# Fitting a nanobody to a helix-hairpin-helix domain, edit by edit

A phenylalanine on a short strand near the target's N-terminus lay among several side chains of the starting nanobody. The target was a DNA polymerase helix-hairpin-helix motif domain-containing protein from Mycoplasma sp., possibly just one domain of it. All structures here were computed, so every effect on binding is a prediction rather than a measurement.

Target sequence: MSRGFKFRNIDIYRSLEKTFILHEDNESLIIPLMAIDGLGEQVAKNIVVEREKGSFISEKDFIDRTKINKTQLGKLKALDILNFN

Starting nanobody: QVQLQESGGGLVQPGGSLRLSCAASGLTSGIKIMGWFRQAPGKEREFVAMIILHNGVADYADSVKGRFTISRDNGKNTVYLQMDSLKPEDTAVYYCAAVILRFGRISPSGSESSWGQGTQVTVSS

Backbone model:
Amino acid sequence: MSRGFKFRNIDIYRSLEKTFILHEDNESLIIPLMAIDGLGEQVAKNIVVEREKGSFISEKDFIDRTKINKTQLGKLKALDILNFN
Amino acid sequence: QVQLQESGGGLVQPGGSLRLSCAASGLTSGIKIMGWFRQAPGKEREFVAMIILHNGVADYADSVKGRFTISRDNGKNTVYLQMDSLKPEDTAVYYCAAVILRFGRISPSGSESSWGQGTQVTVSS
């Protein structure tokens, strides 16, 4: 069915704001953060910038560094993509 | 349960233009991203362009930036690929894809992405 490409779920440590990333398998694309309905460009940019400064260590740390609001945070939780180191 | 209908392929001279269309039907409520891939004979399928439907954010392969434009028709789950300044190396079968996210996840069954049958674009003198 697919012609050699698959799509991978959004990943808070790998996804870019707006751009797909070719996975190292060269057969799949990682979906960008802004595919999440209601996640604005600024919060998406904050996620990308802040993760480069160090892993997110808790939900509070994630909120404080990204300025995500409760509605947006709820969407990320429903996606089961929050991962704290 | 999502069907994709491509149209607009054909034969065109170098430097010419074509506009591809892809309309989604069926259970379309979960479609979040639509776009285009292409496959030339003897080559792997490659990404061309994709658009996030709810906000219009688009992404392009480097090989087509500045020549191709993806757009959407709000409320119809239809996307278009305007292809300008076509080159012989753009010759390929172009496939429409739709990515469906239910609760923001791609289903383990693999049914969360749909592909069209392909439309041939040939750029030749």

Residues are numbered sequentially along each chain, with no antibody scheme. That phenylalanine was target F7, met by both the binder's framework and its loops. Every edit was made to the binder, on the best design so far.

## Design 1: F103Y

F103Y left predicted binding about the same. In CDR3, F103 had grazed the target's helical A78 and L79, and tyrosine rested against L79. Its added hydroxyl found no hydrogen-bond partner, and the edit was not kept.

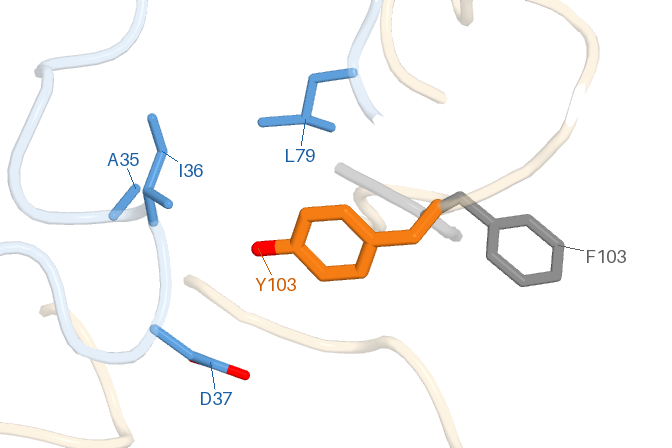
F103Y near target A35, I36, D37 and L79, with the old side chain gray, the new one orange and target residues blue. The close-ups each come from a single predicted structure, whose polar contacts are dashed; some don't hold up in repeat predictions, and the text doesn't count them.

## Design 2: V99R

V99R was strongly disfavored by the calculation. CDR3's V99 had leaned on target F7, whereas the arginine variant could not be placed reliably. A long, charged side chain probably suited this nonpolar spot poorly.

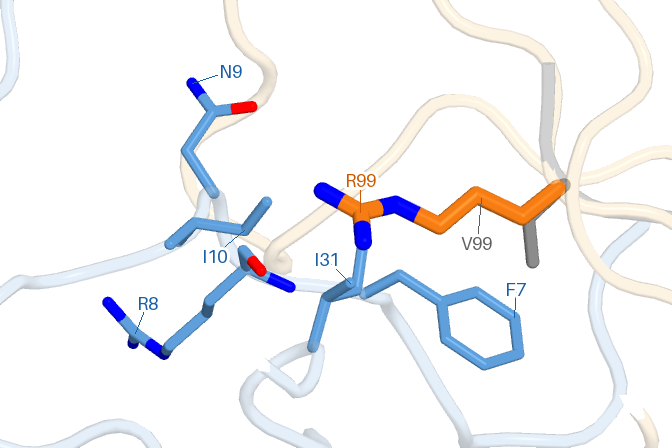
V99R laid onto the earlier pose, with target F7, R8, N9, I10 and I31.

## Design 3: F103L

F103L was predicted to be tolerated, without a gain. Leucine only brushed target A78, while binder G104 and S111 gained backbone hydrogen bonds to target A78 and F7. The ring seemed dispensable at this stage, and the starting design stayed.

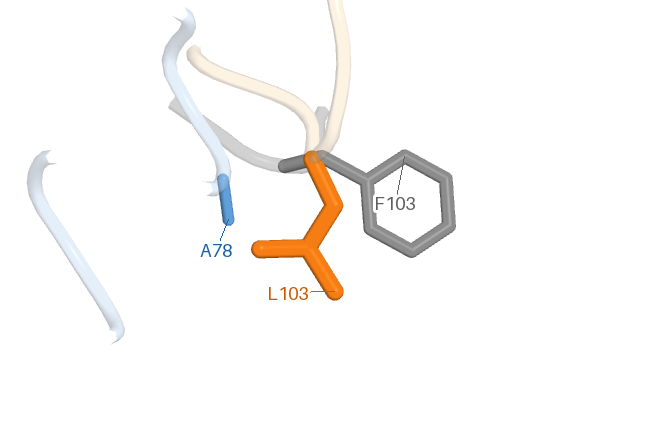
F103L beside target A78.

## Design 4: M50D

M50D was predicted to be severely damaging. The CDR2 methionine had touched target F7 and F20, and aspartate left the binding geometry uncertain. Burying a negative charge beside aromatic rings was probably costly.

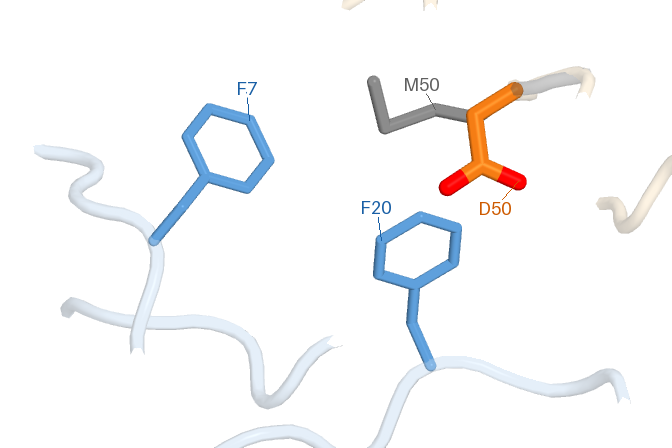
M50D laid onto the earlier pose, with target F7 and F20.

## Design 5: I52T

With I52T, the nanobody was predicted to bind far more weakly. I52, in CDR2, had covered the target's helical M34 and A35; threonine yielded no dependable complex. Though similarly branched, it is smaller and more polar, and may have left that patch poorly covered.

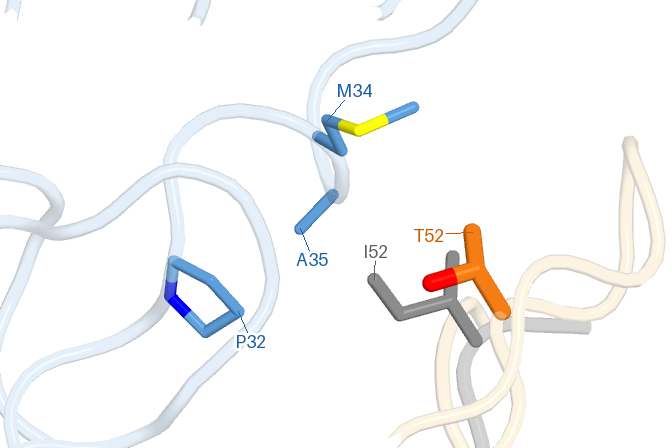
I52T with target P32, M34 and A35.

## Design 6: D59L

D59L was predicted to diminish binding sharply. CDR2's D59 had lain against target T19 and F20 and hydrogen-bonded to the F20 backbone. Leucine's side chain cannot make that bond, which may explain why its complex was poorly defined.

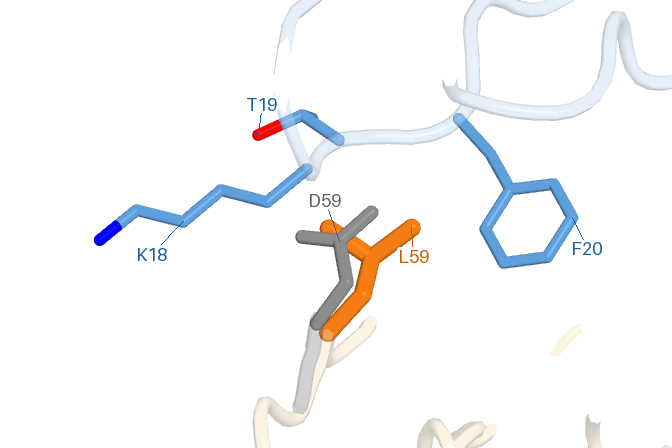
D59L with target K18, T19 and F20.

## Design 7: L101A

The calculation disfavored L101A. This CDR3 leucine had only skimmed target I31, and alanine kept no consistent contact, although binder I106 gained one with target A35. The leucine's bulk may have mattered more than its light touch suggested.

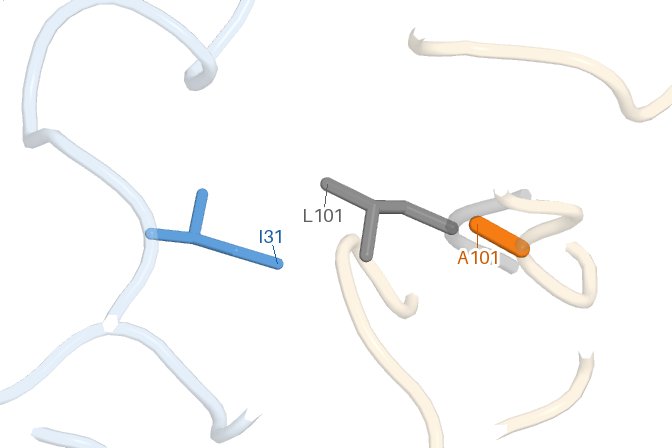
L101A near target I31.

## Design 8: I106R+S111P

I106R+S111P, both in CDR3, was predicted to boost binding. I106 had sat against target F7, N9 and I31, with a backbone hydrogen bond to N9, while S111 had no lasting contact. Afterward, P111 occupied that patch and also reached R8, leaving R106 just grazing target L79. Binder F103 settled against target A78, and G104 formed a backbone hydrogen bond with it.

The loop appeared to have rearranged, perhaps helped by proline's rigidity, but neither edit was tested alone to earn the credit. Both were carried forward.

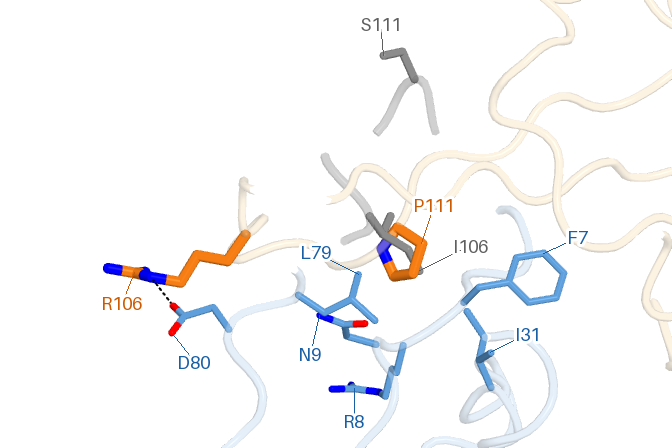
I106R+S111P, with the old binder laid onto the new pose and target F7, R8, N9, I31, L79 and D80.

## Design 9: F103Y

On this background, F103Y was predicted to be advantageous. Phenylalanine had rested on target K75 and A78. Tyrosine met I36, K75 and L79 and hydrogen-bonded to both the side chain and backbone of D37. Other contacts shifted, including the loss of binder N55's hydrogen bond to the target M34 backbone.

The same edit had been neutral in design 1, so the rearranged loop had probably brought the hydroxyl within reach of a partner. This became the best design so far.

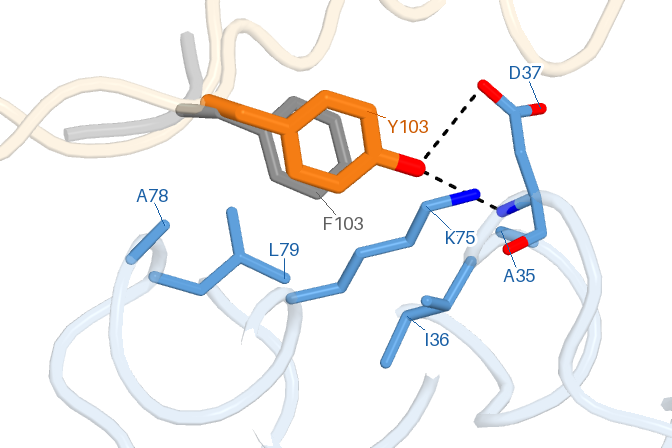
F103Y with target A35, I36, D37, K75, A78 and L79.

## Design 10: P108V

P108V made little difference to predicted binding. Neither residue at this CDR3 position kept a contact with the target, and proline was retained.

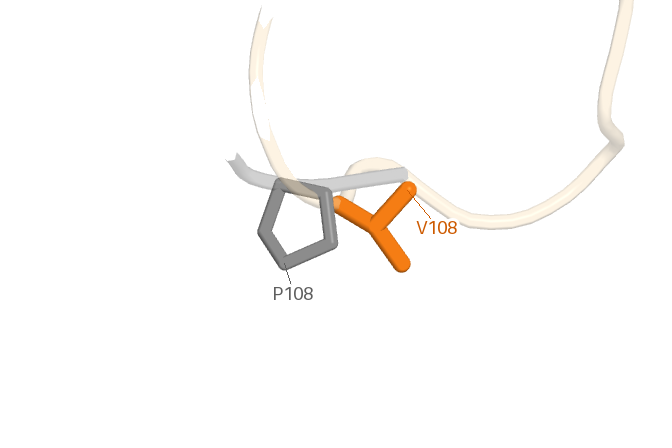
P108V, with no target residue close enough to draw.

## Design 11: V99L

The V99L variant was predicted to bind more weakly. Leucine touched target F7 and I31 just as valine had, and binder N55 even regained its bond to the target M34 backbone. The contacts did not explain the loss, though leucine's branching, farther from the backbone, may have fitted less well.

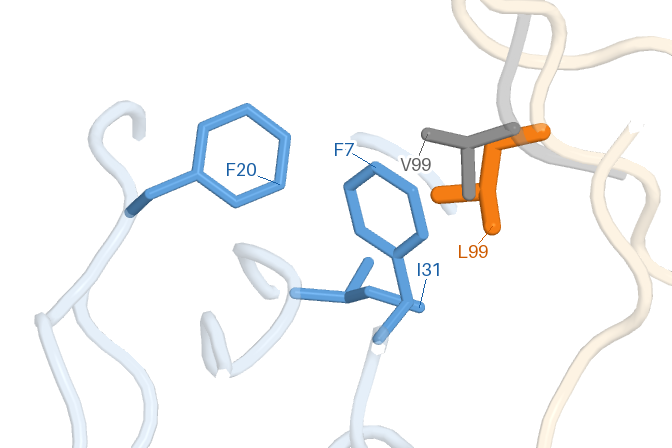
V99L with target F7, F20 and I31.

## Design 12: I52E+Y103M

I52E+Y103M was heavily disfavored by the calculation, which found no reliable arrangement for the pair of proteins. Glutamate put a charge where isoleucine had covered target M34 and A35, and methionine removed the hydroxyl that bonded to target D37. Either or both could have been responsible.

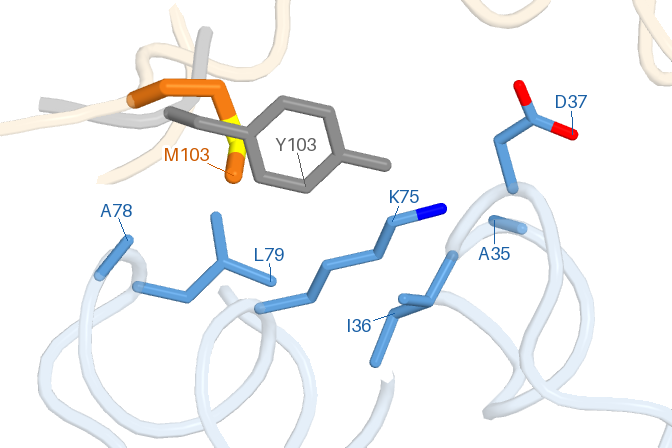
Y103M with target A35, I36, D37, K75, A78 and L79.

## Design 13: P111Y

P111Y was predicted to be very damaging. Yet tyrosine kept proline's contacts with target F7, R8, N9 and I31 and added a hydrogen bond to the F7 backbone. Elsewhere, binder I52 traded target A35 for K18. These contacts hardly accounted for so large a drop; the loop may have needed proline's compact, constrained ring.

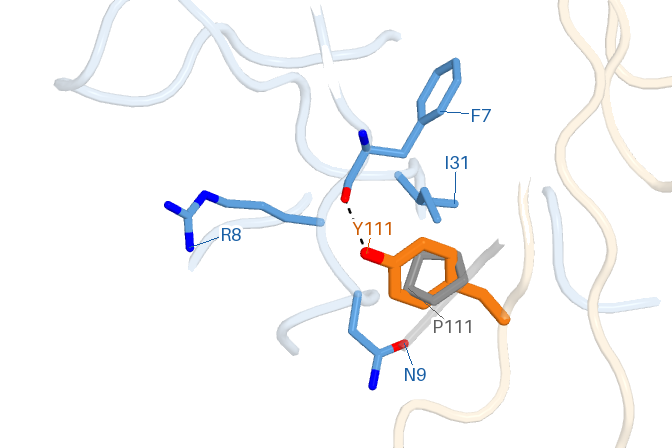
P111Y with target F7, R8, N9 and I31.

## Design 14: M50S

M50S was favored by the calculation. Methionine had pressed against target F20, whereas serine only brushed K18 and F20. Around it, binder K32 gained contact with target A35, framework R45 reached target F5, and binder I52 moved from target A35 to K18.

A small side chain may have let neighboring residues settle, without the charge that aspartate had introduced. The edit was carried forward.

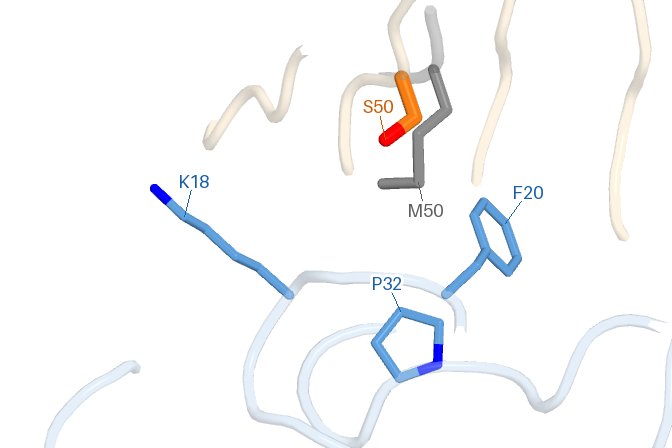
M50S with target K18, F20 and P32.

## Design 15: V99S

Predicted binding was greatly diminished by V99S. Valine by now touched target F7, F20 and I31, and serine gave no trustworthy placement. It was probably too small and polar to fill that hydrophobic cluster.

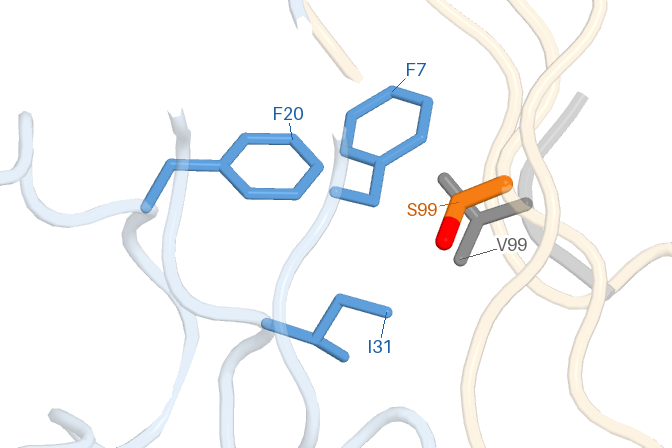
V99S with target F7, F20 and I31.

## Design 16: S50Y

S50Y was predicted to make the nanobody bind much more weakly. Where serine had made only light contact, tyrosine lay against target F20 and hydrogen-bonded to the K18 backbone. However, binder K32, F47 and I52 lost their contacts with target D37, F20 and K18, respectively. Despite gains elsewhere, the large ring seemed to crowd out its neighbors.

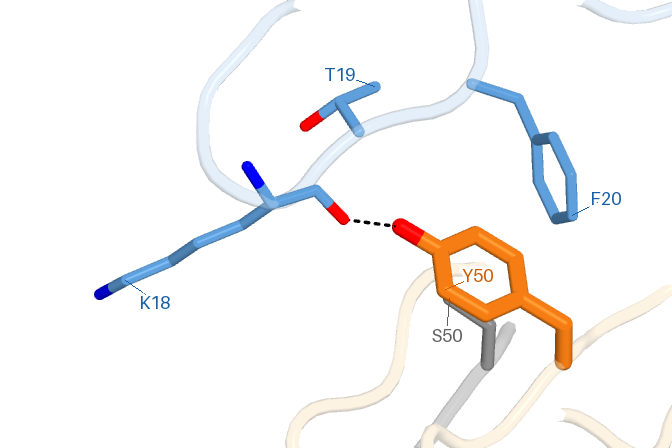
S50Y with target K18, T19 and F20.

## Design 17: R102K

R102K was predicted to be about neutral. Both positively charged side chains made only glancing contact with target L79 from CDR3, and arginine stayed.

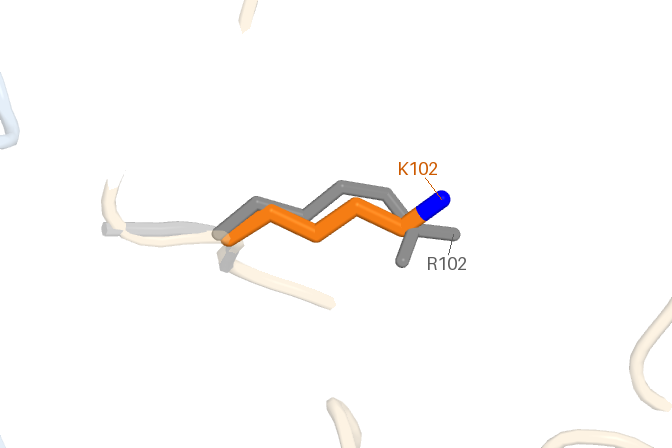
R102K, with no target residue close enough to draw.

## Design 18: L101F

L101F was predicted to be tolerated, with no clear benefit. Leucine had contacted target I31 and L79, while phenylalanine met I10, A35 and L79. Given the earlier loss with alanine, the position seemed to need hydrophobic bulk more than an exact shape. Leucine was retained.

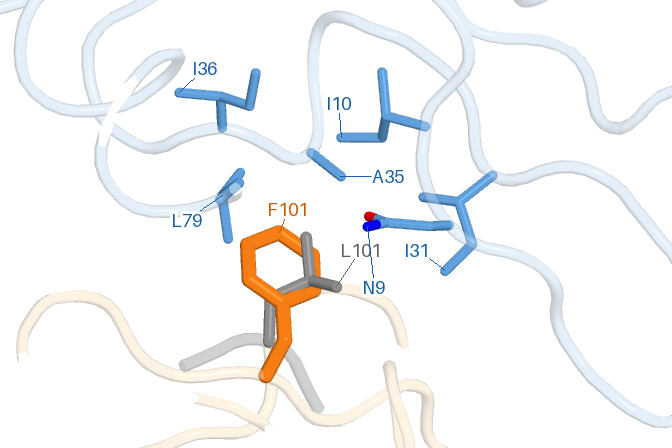
L101F with target N9, I10, I31, A35, I36 and L79.

## Design 19: V99I

V99I left the predicted affinity essentially unchanged and was not kept. Isoleucine preserved the contacts with target F7, F20 and I31, and binder G104 formed a backbone hydrogen bond with target A78. Like valine but unlike leucine, isoleucine branches next to the backbone, which may explain why it fitted.

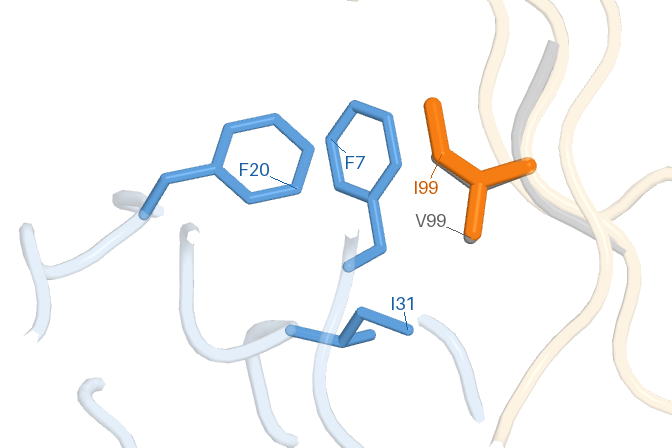
V99I with target F7, F20 and I31.

## The final design and what this target wants

The best overall was design 14, carrying M50S+F103Y+I106R+S111P. It was predicted to bind far more tightly than the start, with a confidently modeled interface.

Final nanobody: QVQLQESGGGLVQPGGSLRLSCAASGLTSGIKIMGWFRQAPGKEREFVASIILHNGVADYADSVKGRFTISRDNGKNTVYLQMDSLKPEDTAVYYCAAVILRYGRRSPSGPESSWGQGTQVTVSS

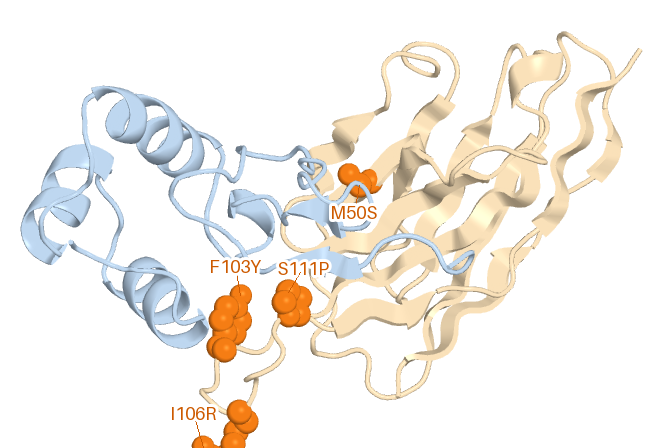
The final complex, with the target pale blue, the binder pale orange and side chains that differ from the start as orange spheres.

The predictions favored close, nonpolar coverage of target F7, F20 and I31. That meant valine or isoleucine at binder position 99, a sizable hydrophobic residue at 101, and proline at 111, which arrived together with R106. Binder I33 and framework F37, F47 and W115 extended this coverage, though they were never varied.

Around that core, the calculations favored tyrosine at 103 once CDR3 could present it to target D37, which also formed a salt bridge with binder K32. In CDR2, they preferred small, neutral serine at 50, isoleucine at 52 against target M34, and aspartate at 59, which ended up hydrogen-bonded to target T19. Positions 102 and 108 accepted the edits tried.

The predictions argued against arginine, serine or leucine at 99, aspartate or tyrosine at 50, threonine at 52, leucine at 59, alanine at 101 and tyrosine at 111. A new hydrogen bond was not enough on its own: the favored side chains also appeared to fit the space their neighbors left them.